# An antibody Fv against a bacterial glycine-rich cell wall structural protein

The target, a bacterial glycine-rich cell wall structural protein or possibly one domain of it: MKVMLATKGSALDSEIDDRFARAGYFLIYDDETQHLDVIDNSKQLSHGAGPQAVQIAIDNACCCLLSAIPGENAIKAIKSAGIEVYEAVGLSASQALEKLKTNQLKKL

The starting Fv: VH: EVQLVQSGAEVKKPGSSVKVSCKASGYTFTDYYMHWVRQAPGQGLEWIGEIDPEDGDTNYNQKFKDRATLTVDKSTSTAYMELSSLRSEDTAVYYCARAPDDEEGNDELVIWGQGTLVTVSS VL: DIQMTQSPSSVSASVGDRVTITCKASQGILKFLAWYQQKPGKSPKLLIYAAPHLQSGVPSRFSDSGSGTDFTLTISSLQPEDFATYFCQQAYSALITFGGGTKVEIK

Folding the sequences together gives this model.
Amino acid sequence: MKVMLATKGSALDSEIDDRFARAGYFLIYDDETQHLDVIDNSKQLSHGAGPQAVQIAIDNACCCLLSAIPGENAIKAIKSAGIEVYEAVGLSASQALEKLKTNQLKKL
Amino acid sequence: EVQLVQSGAEVKKPGSSVKVSCKASGYTFTDYYMHWVRQAPGQGLEWIGEIDPEDGDTNYNQKFKDRATLTVDKSTSTAYMELSSLRSEDTAVYYCARAPDDEEGNDELVIWGQGTLVTVSS
Amino acid sequence: DIQMTQSPSSVSASVGDRVTITCKASQGILKFLAWYQQKPGKSPKLLIYAAPHLQSGVPSRFSDSGSGTDFTLTISSLQPEDFATYFCQQAYSALITFGGGTKVEIK
């Protein structure tokens, strides 16, 4: 299963960003292969970040999003695509992944 | 209460310019994109462009790029749309409208001004 | 640019009728679509955004369906106050585009 994380940095020890669509990076972690794809989002356009971020999760067939609370329209779009959303601010990406596995994250 | 209040109707001659104002109140002006949309009599809605009031960054419909100018005055929480080289086809009601969340960049237009009729006739 | 093709351009209907309006996008827009109602002489009013969410104060007889490119606004039982023009709008791209509108008129 693939998990998308919105992070400040490009590594699993990076913190979950305080922002979803304007996070510094999106990490796509495949739990089965332990492969990590890194998407650099640090050169954000001024506008349209929400739909773009949601499209990334869909294009990568992600089951789950670990992030700050997304905007209202983004949450609706993500859930409509069958993607589960979890609040993970205050954690590193690796901590968020571990808490997901143990059902210790708040599902939105 | 969030409000967008626009300047009054204008009658203009072909070749002139018009500047419509949109005064915002009831929210933090710099947190949300301001959009401009027009509607010719009996016609549909046509997006002119948008402005980020924080830094003045703009995006325009290509149709209007050479004639429209969007600006803001942060000190008065007022947005402006100027359209130059007016033609009779520019006769329309011009609206300002605000998107709900600048952080995500989502663009449904929740709050609309009352509209400003601009009539271009010789 | 993402073109929004709206149909029909007009519909004549009676009170109590079910009215269906379609909107097609030239490329996928997920669920980033909005529907507006406009009565003569008034500003457009947001009805529905990012399905299935009705804007506050919008009657439950309004609903939408669809995702990707094909979207439908339904009025389940038309009321006298529903005679108006309806527009779709994509909220996917920063370069906003609207459908051409559908005028719902008294039969």
């Amino acid at each position: 299963m693939k998990v998308m994380l919105a992070t400040k940095g490009s590594a699993l020890d990076s913190e979950i960003d305080d922002r979803f669509a304007r996070a510094g990076y999106f990490l796509i972690y495949d739990d089965e292969t332990q492969h990590l794809d890194v998407i650099d989002n640090s050169k954000q356009l001024s506008h349209g970040a929400g739909p773009q971020a949601v499209q990334i999760a869909i294009d990568n067939a992600c089951c789950c999003l670990l992030s700050a609370i997304p905007g209202e329209n983004a949450i609706k779009a993500i859930k409509s695509a069958g993607i589960e959303v979890y609040e993970a601010v205050g954690l590193s990406a690796s901590q968020a992944l571990e808490k997901l596995k143990t059902n210790q994250l708040k599902k939105l | 209460e969030v409000q967008l209040v626009q300047s009054g109707a204008e009658v203009k001659k072909p070749g002139s310019s018009v500047k419509v104002s949109c005064k915002a109140s009831g929210y933090t002006f710099t947190d949300y994109y301001m959009h401009w949309v027009r509607q010719a009599p009996g016609q549909g809605l046509e997006w002119i462009g948008e402005i980020d009031p924080e830094d003045g960054d703009t995006n325009y419909n290509q149709k209007f790029k050479d004639r429209a100018t969007l600006t803001v005055d942060k000190s008065t929480s007022t947005a402006y749309m100027e359209l130059s080289s007016l033609r009779s086809e520019d006769t329309a009601v011009y609206y300002c409208a605000r998107a709900p969340d600048d952080e995500e960049g989502n663009d449904e237009l929740v709050i609309w001004g009352q509209g400003t009729l601009v009539t271009v006739s010789s | 640019d993402i073109q929004m093709t709206q149909s029909p351009s007009s519909v004549s209907a009676s009170v109590g009728d079910r009215v269906t309006i379609t909107c097609k996008a030239s490329q996928g827009i997920l669920k980033f679509l909005a529907w507006y109602q406009q009565k003569p002489g008034k500003s457009p009013k947001l009805l529905i955004y990012a399905a299935p969410h009705l804007q506050s104060g919008v009657p439950s007889r309004f609903s939408d369906s669809g995702s990707g490119t094909d979207f439908t606004l339904t009025i389940s039982s038309l009321q006298p106050e529903d005679f108006a023009t309806y527009f779709c709008q994509q909220a996917y791209s920063a370069l906003i585009t609207f459908g051409g509108g559908t005028k719902v008129e008294i039969k």

The site was built from helices and their neighboring loops. On the target, a loop from Ser46 to Gly48 led into a helix carrying Pro51, Val54, Gln55 and Ile58. Pro70 and Gly71 led into another helix, which presented Glu72, Asn73, Lys76, Ala77 and Ser80, and a loop from Arg19 to Arg22 completed the surface.

All the structures and effects on binding described here came from computational prediction, so they are informed guesses and not measurements. Numbering runs sequentially along each chain, with no antibody scheme applied. Binder residues carry VH or VL, and those without a chain label belong to the target. Each round made one swap in the baseline, the best design up to that point, and was judged against it.

## Around the target's Asn73

Round 1 made the swap VL Ala91→Tyr in CDR-L3, which seemed to help predicted binding. The starting Fv could not be placed on the target with confidence, so there were no old contacts to compare. With the tyrosine, the Fv took up a defined position in which VL Tyr91 lay against Asn73 and hydrogen bonded to it. A tyrosine offers an amide both a flat surface and a polar partner, and the short alanine probably could supply neither. This variant became the baseline.

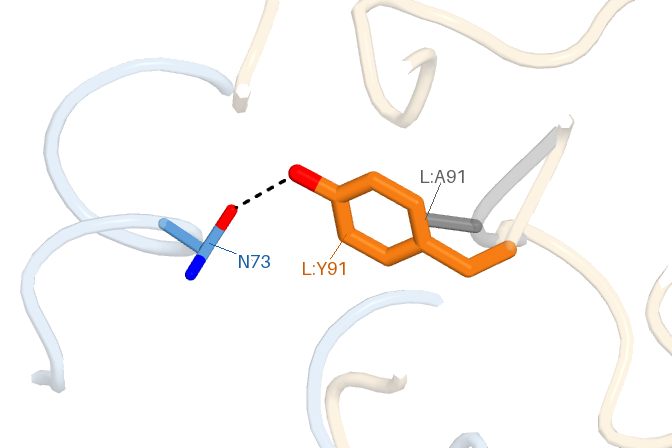
VL Ala91→Tyr beside the target's Asn73, with the old side chain in gray, the new one in orange and the target in blue. The close-ups each come from a single predicted structure, whose polar contacts are dashed; the text goes by what most predictions agree on, which may be fewer bonds.

Round 2 tried VL Ala50→Arg in CDR-L2, and the variant's modelled engagement with the target fell sharply. The alanine had been tucked against Asn73 and Lys76, whereas the arginine variant had no reliable placement at all. A long, positive side chain was presumably hard to fit where a methyl group had sat, particularly beside a lysine. VL Ala50 stayed.

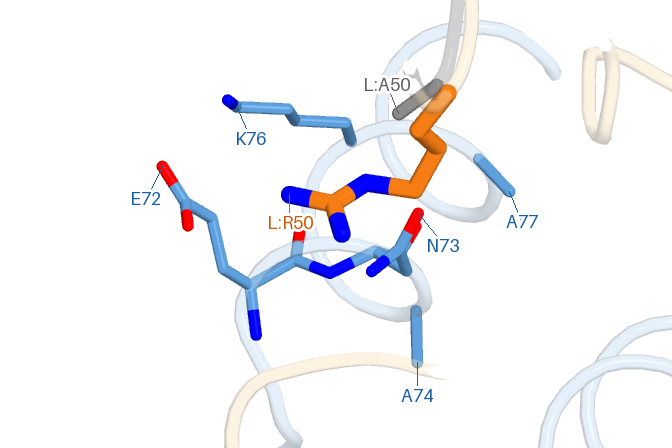
VL Ala50→Arg, with the variant laid onto the earlier design's pose near the target's Glu72, Asn73, Lys76 and Ala77.

In round 3, VH Glu104→Tyr in CDR-H3 was predicted to be strongly unfavorable for binding. The glutamate had rested on Ala21 and hydrogen bonded to the backbone of Gly71, while its own backbone paired with those of Ala49 and Gly50. It thus tied together separate segments of the target. With tyrosine, the complex could no longer be modelled confidently. A rigid ring likely could not follow the path of the slimmer, flexible glutamate or replace its carboxylate, and the baseline kept VH Glu104.

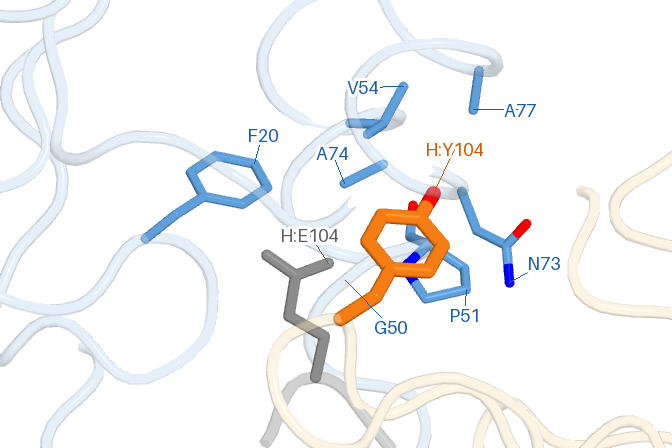
VH Glu104→Tyr, shown with target residues including Phe20, Gly50, Pro51 and Asn73.

## CDR-L2 and the target's Lys76

Round 4 introduced VL His53→Ile, which appeared to improve binding in the prediction. The histidine had leaned on Lys76 alone. The isoleucine reached both Glu72 and Lys76, and the neighboring VL Pro52 also came against Lys76. Although these target residues end in charges, their stems are hydrocarbon, and a branched aliphatic side chain plausibly covered those stems better than an imidazole did. The swap was carried forward.

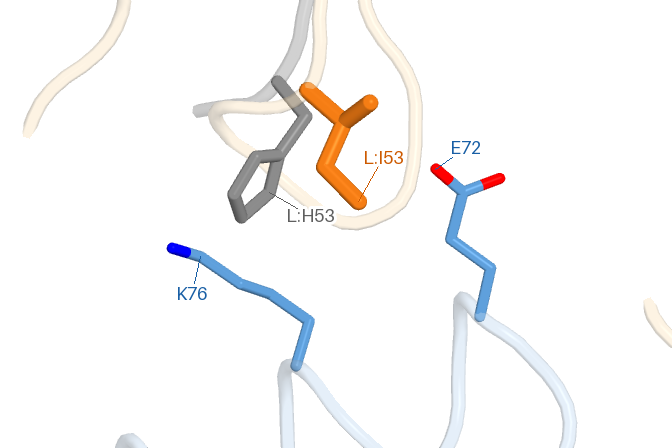
VL His53→Ile beside the target's Glu72 and Lys76.

Round 5 moved next door with VL Pro52→Gly, and predicted engagement intensified greatly. The contacts did not explain this, since the proline had sat against Lys76 and the glycine only grazed it. One possibility lay in the backbone: proline restricts a turn, whereas glycine permits angles that other residues resist, which may have let CDR-L2 settle with less strain. VL Gly52 joined the baseline.

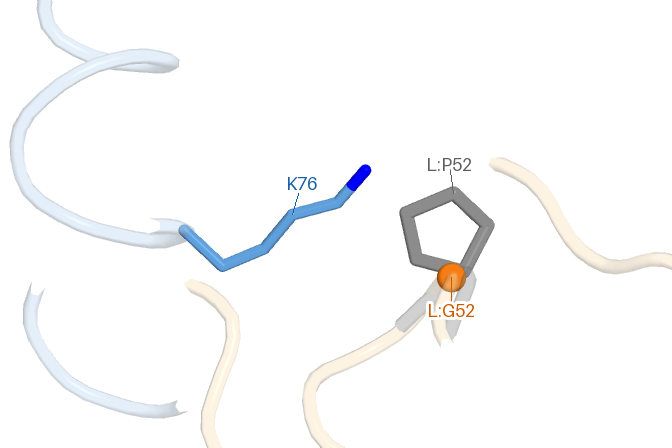
VL Pro52→Gly beside the target's Lys76.

In round 6, VL Ala50→Ser was computed to be unfavorable for binding. The serine met Asn73 and Lys76 just as the alanine had, but gained no hydrogen bond. Its hydroxyl may have been crowded, or partly removed from water without compensation. Taken with the arginine result, this suggested a position suited to something small and nonpolar, and the alanine was retained.

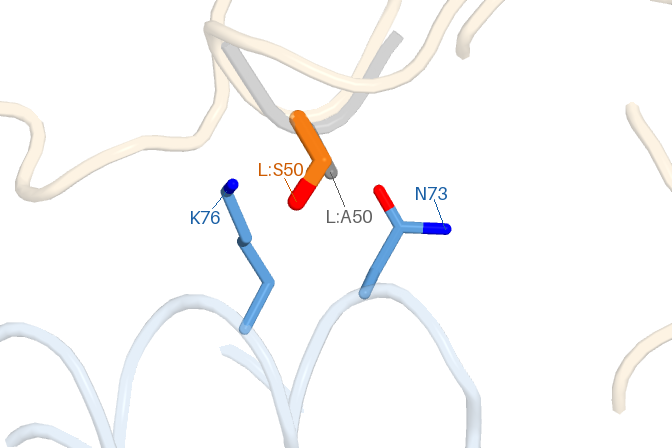
VL Ala50→Ser with the target's Asn73 and Lys76.

## Polar contacts at the target's His47 and Glu72

Round 7 reversed a charge in CDR-H3 with VH Asp107→Lys, which seemed not to matter for predicted binding. The aspartate had lain against His47 and hydrogen bonded to it, while the lysine scarcely reached it. VH Gly105 also lost its backbone bond with Gly48, and VL Ala94 came away from His47. In exchange, VH Asn59 met His47 and VL Leu30 met Gln55. The gains may have offset the losses, and the baseline was unchanged.

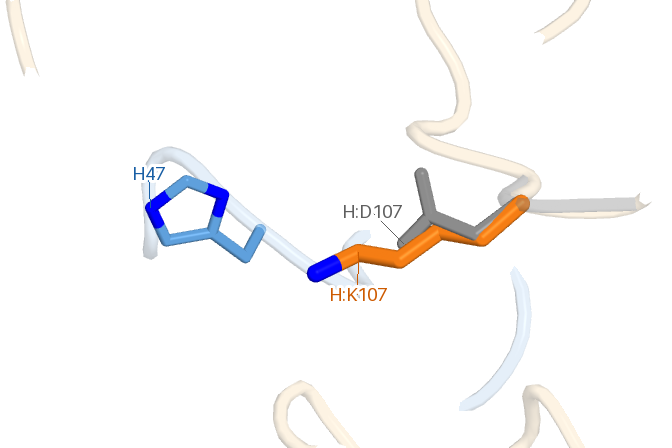
VH Asp107→Lys beside the target's His47.

Round 8 tested VL Tyr49→Arg, in the framework just before CDR-L2, and engagement was predicted to fade. The tyrosine had both packed against Glu72 and hydrogen bonded to it. The arginine kept the packing and formed a salt bridge, which might look like an upgrade. However, pairing charges costs them some of their hydration, and a flexible arginine must also be held still, so the rigid ring was probably the better bargain. VL Tyr49 remained.

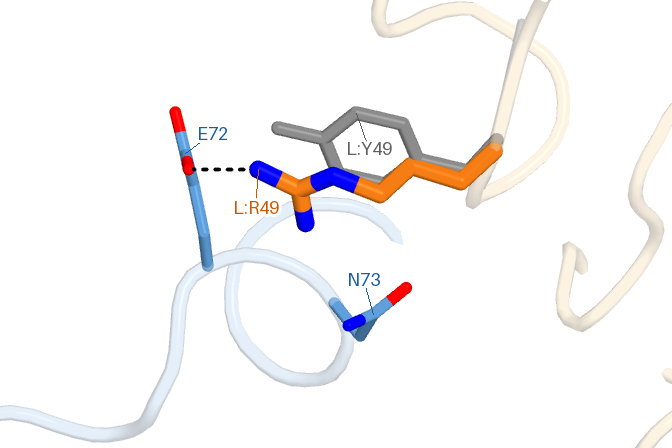
VL Tyr49→Arg with the target's Glu72 and Asn73.

In round 9, VH Tyr33→Phe in CDR-H1 was neutral for modelled binding. The tyrosine had rested on His47, and the phenylalanine rested on Ser46 instead. The ring thus stayed on the same target loop, and the hydroxyl apparently contributed little. The swap was not adopted.

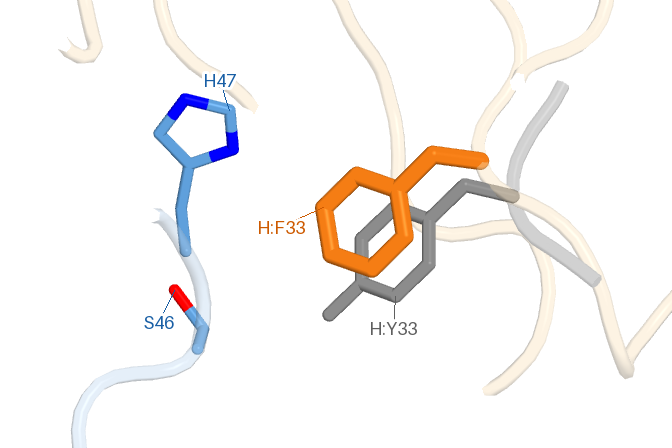
VH Tyr33→Phe beside the target's Ser46 and His47.

## The target's helix from Asn73 to Ser80, and its His47 loop

Round 10 placed VL Lys31→Tyr in CDR-L1, which seemed to hurt predicted binding. Both side chains lay across Lys76, Ala77 and Ser80, and the variant even gained hydrogen bonds from the backbones of VL Ala50 and VL Ala51 to Lys76. These contacts did not account for the decline, although the bulky ring may have fitted awkwardly against the helix. The swap was set aside.

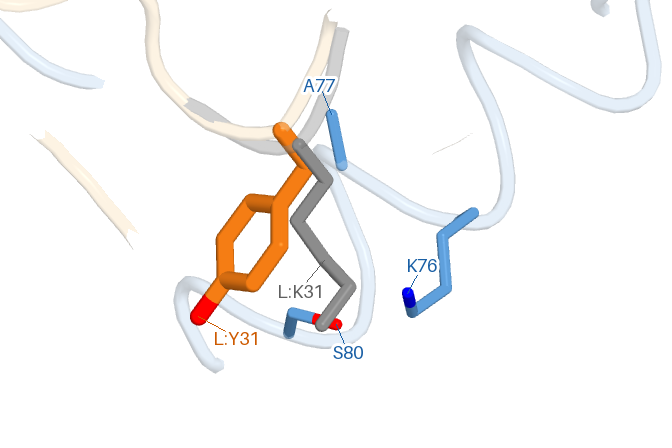
VL Lys31→Tyr with the target's Lys76, Ala77 and Ser80.

Round 11 made VH Asn106→Asp in CDR-H3, and computed engagement remained steady. The asparagine had touched Asn73, and the similarly shaped aspartate kept that contact while adding a hydrogen bond. The new bond may only have repaid the cost of drawing a carboxylate out of water. VH Asn106 stayed in the baseline.

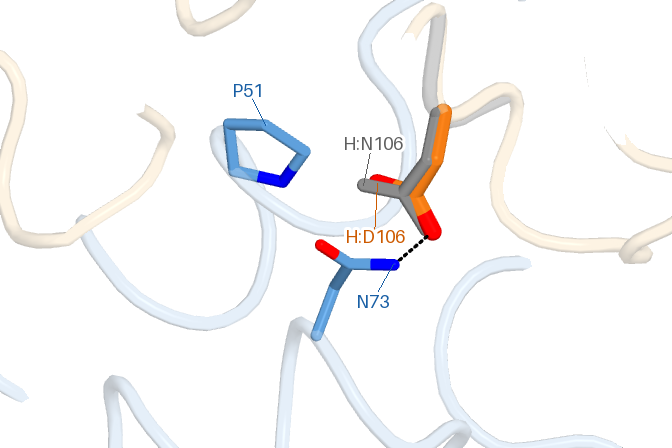
VH Asn106→Asp with the target's Pro51 and Asn73.

In round 12, VH Tyr33→Asn was predicted to be neutral for binding. Where the ring had pressed on His47, the shorter asparagine only brushed it. VH Asp107 lost its hydrogen bond to His47, while VH Asn59 came into contact with that residue. Since neither the hydroxyl nor the ring had proved necessary, VH position 33 looked permissive. The tyrosine was left in place.

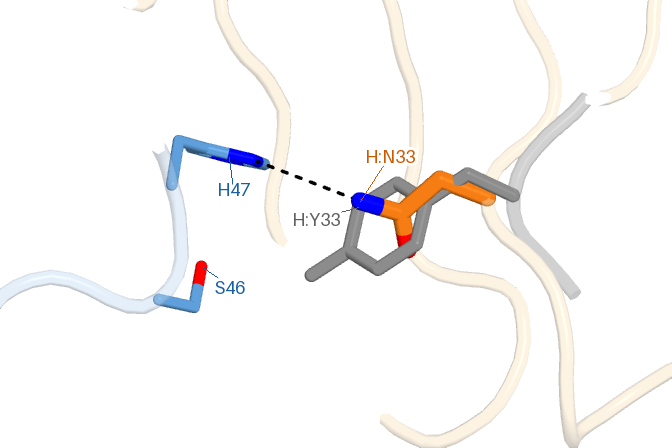
VH Tyr33→Asn beside the target's Ser46 and His47.

Round 13 returned to CDR-L1 with VL Lys31→Val, which seemed to help binding in the model. The valine kept the lysine's contacts with Lys76 and Ala77 but no longer reached Ser80, and the backbones of VL Ala50 and VL Ala51 gained hydrogen bonds to Lys76.

The tyrosine at this position had brought the same bonds and had also removed a positive charge near Lys76, yet it fared worse. Neither feature alone could therefore explain the gain. More likely, the compact valine offered those benefits without the bulk of a ring. VL Val31 entered the baseline.

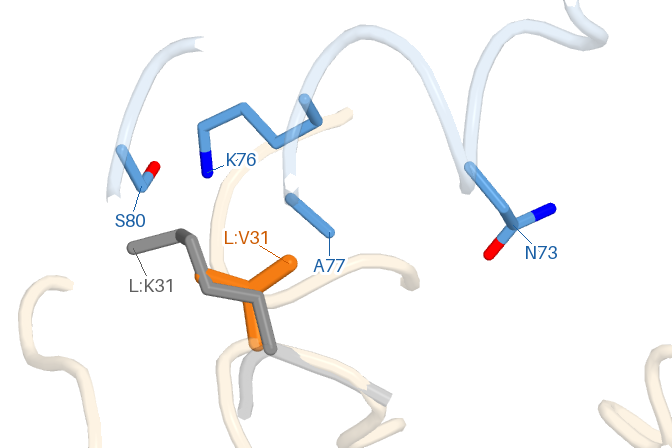
VL Lys31→Val with the target's Asn73, Lys76, Ala77 and Ser80.

Round 14 tried VL Phe32→Val at the adjacent position, and predicted engagement weakened greatly. The phenylalanine had spanned both target helices, touching Pro51 on one and Asn73 and Ala77 on the other. The valine held only Pro51, and VL Leu30 shifted from Ile58 onto Pro51 as well. Being hydrophobic was apparently not enough here, because bridging the helices seemed to need the reach of the ring. VL Phe32 was kept.

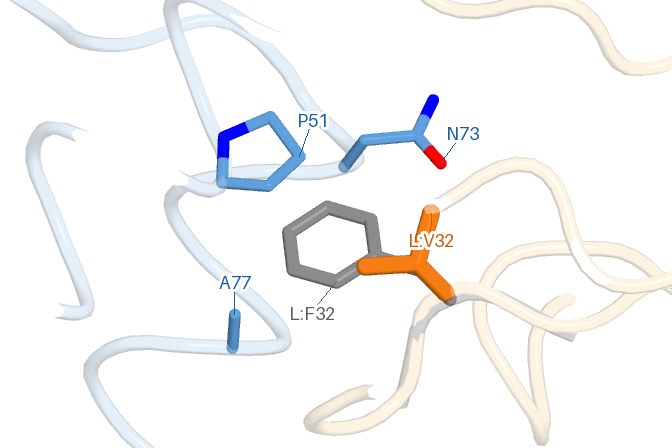
VL Phe32→Val with the target's Pro51, Asn73 and Ala77.

## CDR-H2 and CDR-H3 at the target's Ser46 and Asn73

In round 15, VH Gly105→Tyr in CDR-H3 came out neutral for predicted binding. The glycine had made a main-chain hydrogen bond with Gly48. The tyrosine instead spread over Arg22, Ser46 and His47 and hydrogen bonded to Arg22. Meanwhile, the backbone bonds from VH Glu103 to Arg22 and from VH Glu104 to Ala49 disappeared. The loop seemed to have traded backbone pairing for side-chain contact at no net profit, and the glycine stayed.

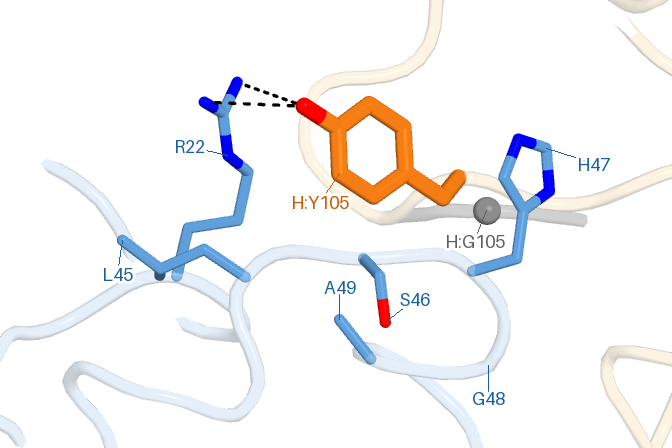
VH Gly105→Tyr among target residues including Arg22, Ser46, His47 and Gly48.

Round 16 made VH Asp57→Ile in CDR-H2, which appeared to make little difference to computed binding. The aspartate had only skimmed Ser46, and the isoleucine found no consistent partner. The position was probably too peripheral for its charge or hydrophobicity to count, so the baseline stood.

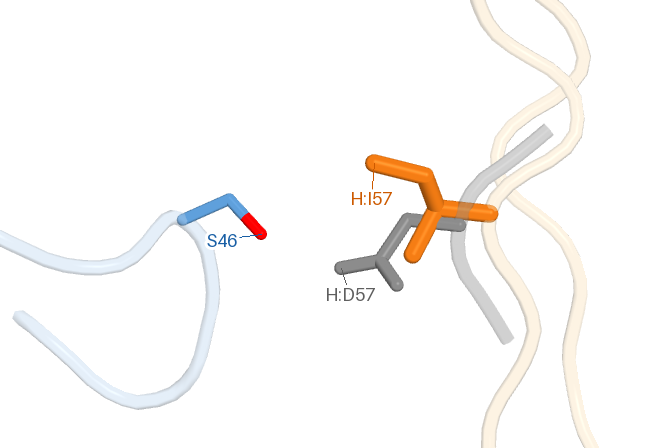
VH Asp57→Ile near the target's Ser46.

Round 17 tested VH Glu108→Tyr in CDR-H3, and modelled engagement held about level. The glutamate had hydrogen bonded to Asn73, whereas the tyrosine made only glancing contact, and VL Ala94 drew away from His47. Asn73 had other partners, including VL Tyr91 and VL Phe32, which may have made this bond dispensable. The swap was not carried forward.

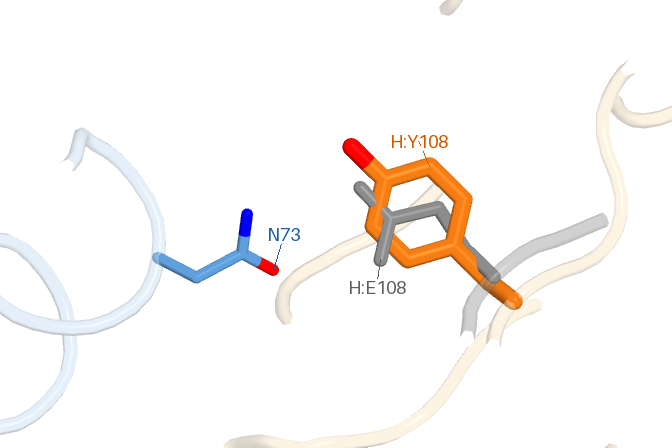
VH Glu108→Tyr beside the target's Asn73.

## The interface as a whole

The best design of the series was the baseline set in round 13, which combined VL Ala91→Tyr, VL His53→Ile, VL Pro52→Gly and VL Lys31→Val with an unchanged VH. It ranked far above the start in predicted binding, and its interface was modelled with confidence.

Its sequences: VH: EVQLVQSGAEVKKPGSSVKVSCKASGYTFTDYYMHWVRQAPGQGLEWIGEIDPEDGDTNYNQKFKDRATLTVDKSTSTAYMELSSLRSEDTAVYYCARAPDDEEGNDELVIWGQGTLVTVSS VL: DIQMTQSPSSVSASVGDRVTITCKASQGILVFLAWYQQKPGKSPKLLIYAAGILQSGVPSRFSDSGSGTDFTLTISSLQPEDFATYFCQQYYSALITFGGGTKVEIK

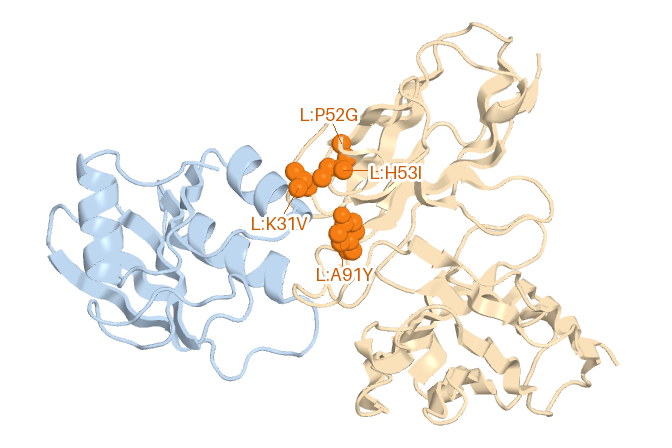
The whole final complex, with the target in pale blue, the binder in pale orange and the side chains that differ from the start as orange spheres.

The predictions favored a binder that fitted closely around the target's helix from Glu72 to Ala77, chiefly through VL. Aromatic side chains were preferred at VL Phe32, which bridged the helices, at VL Tyr91 on Asn73, and at VL Tyr49 on Glu72, with each tyrosine combining packing and hydrogen bonding. Around Lys76 and Glu72 the preference was for compact nonpolar residues, namely VL Val31, VL Ala50 and VL Ile53, along with a glycine at VL position 52. VL Leu30 and VL Tyr92 covered the other helix, though neither was varied.

In VH, the predictions favored keeping VH Glu104, which linked the target's Ala21, Ala49, Gly50 and Gly71. VH positions 33, 57 and 105 through 108 tolerated the swaps tried but gained nothing from them. The changes to avoid, by these predictions, were a larger or polar side chain at VL position 50, a tyrosine at VL position 31 or VH position 104, a proline at VL position 52, and the loss of the ring at VL position 32 or 49, even where a salt bridge came in exchange.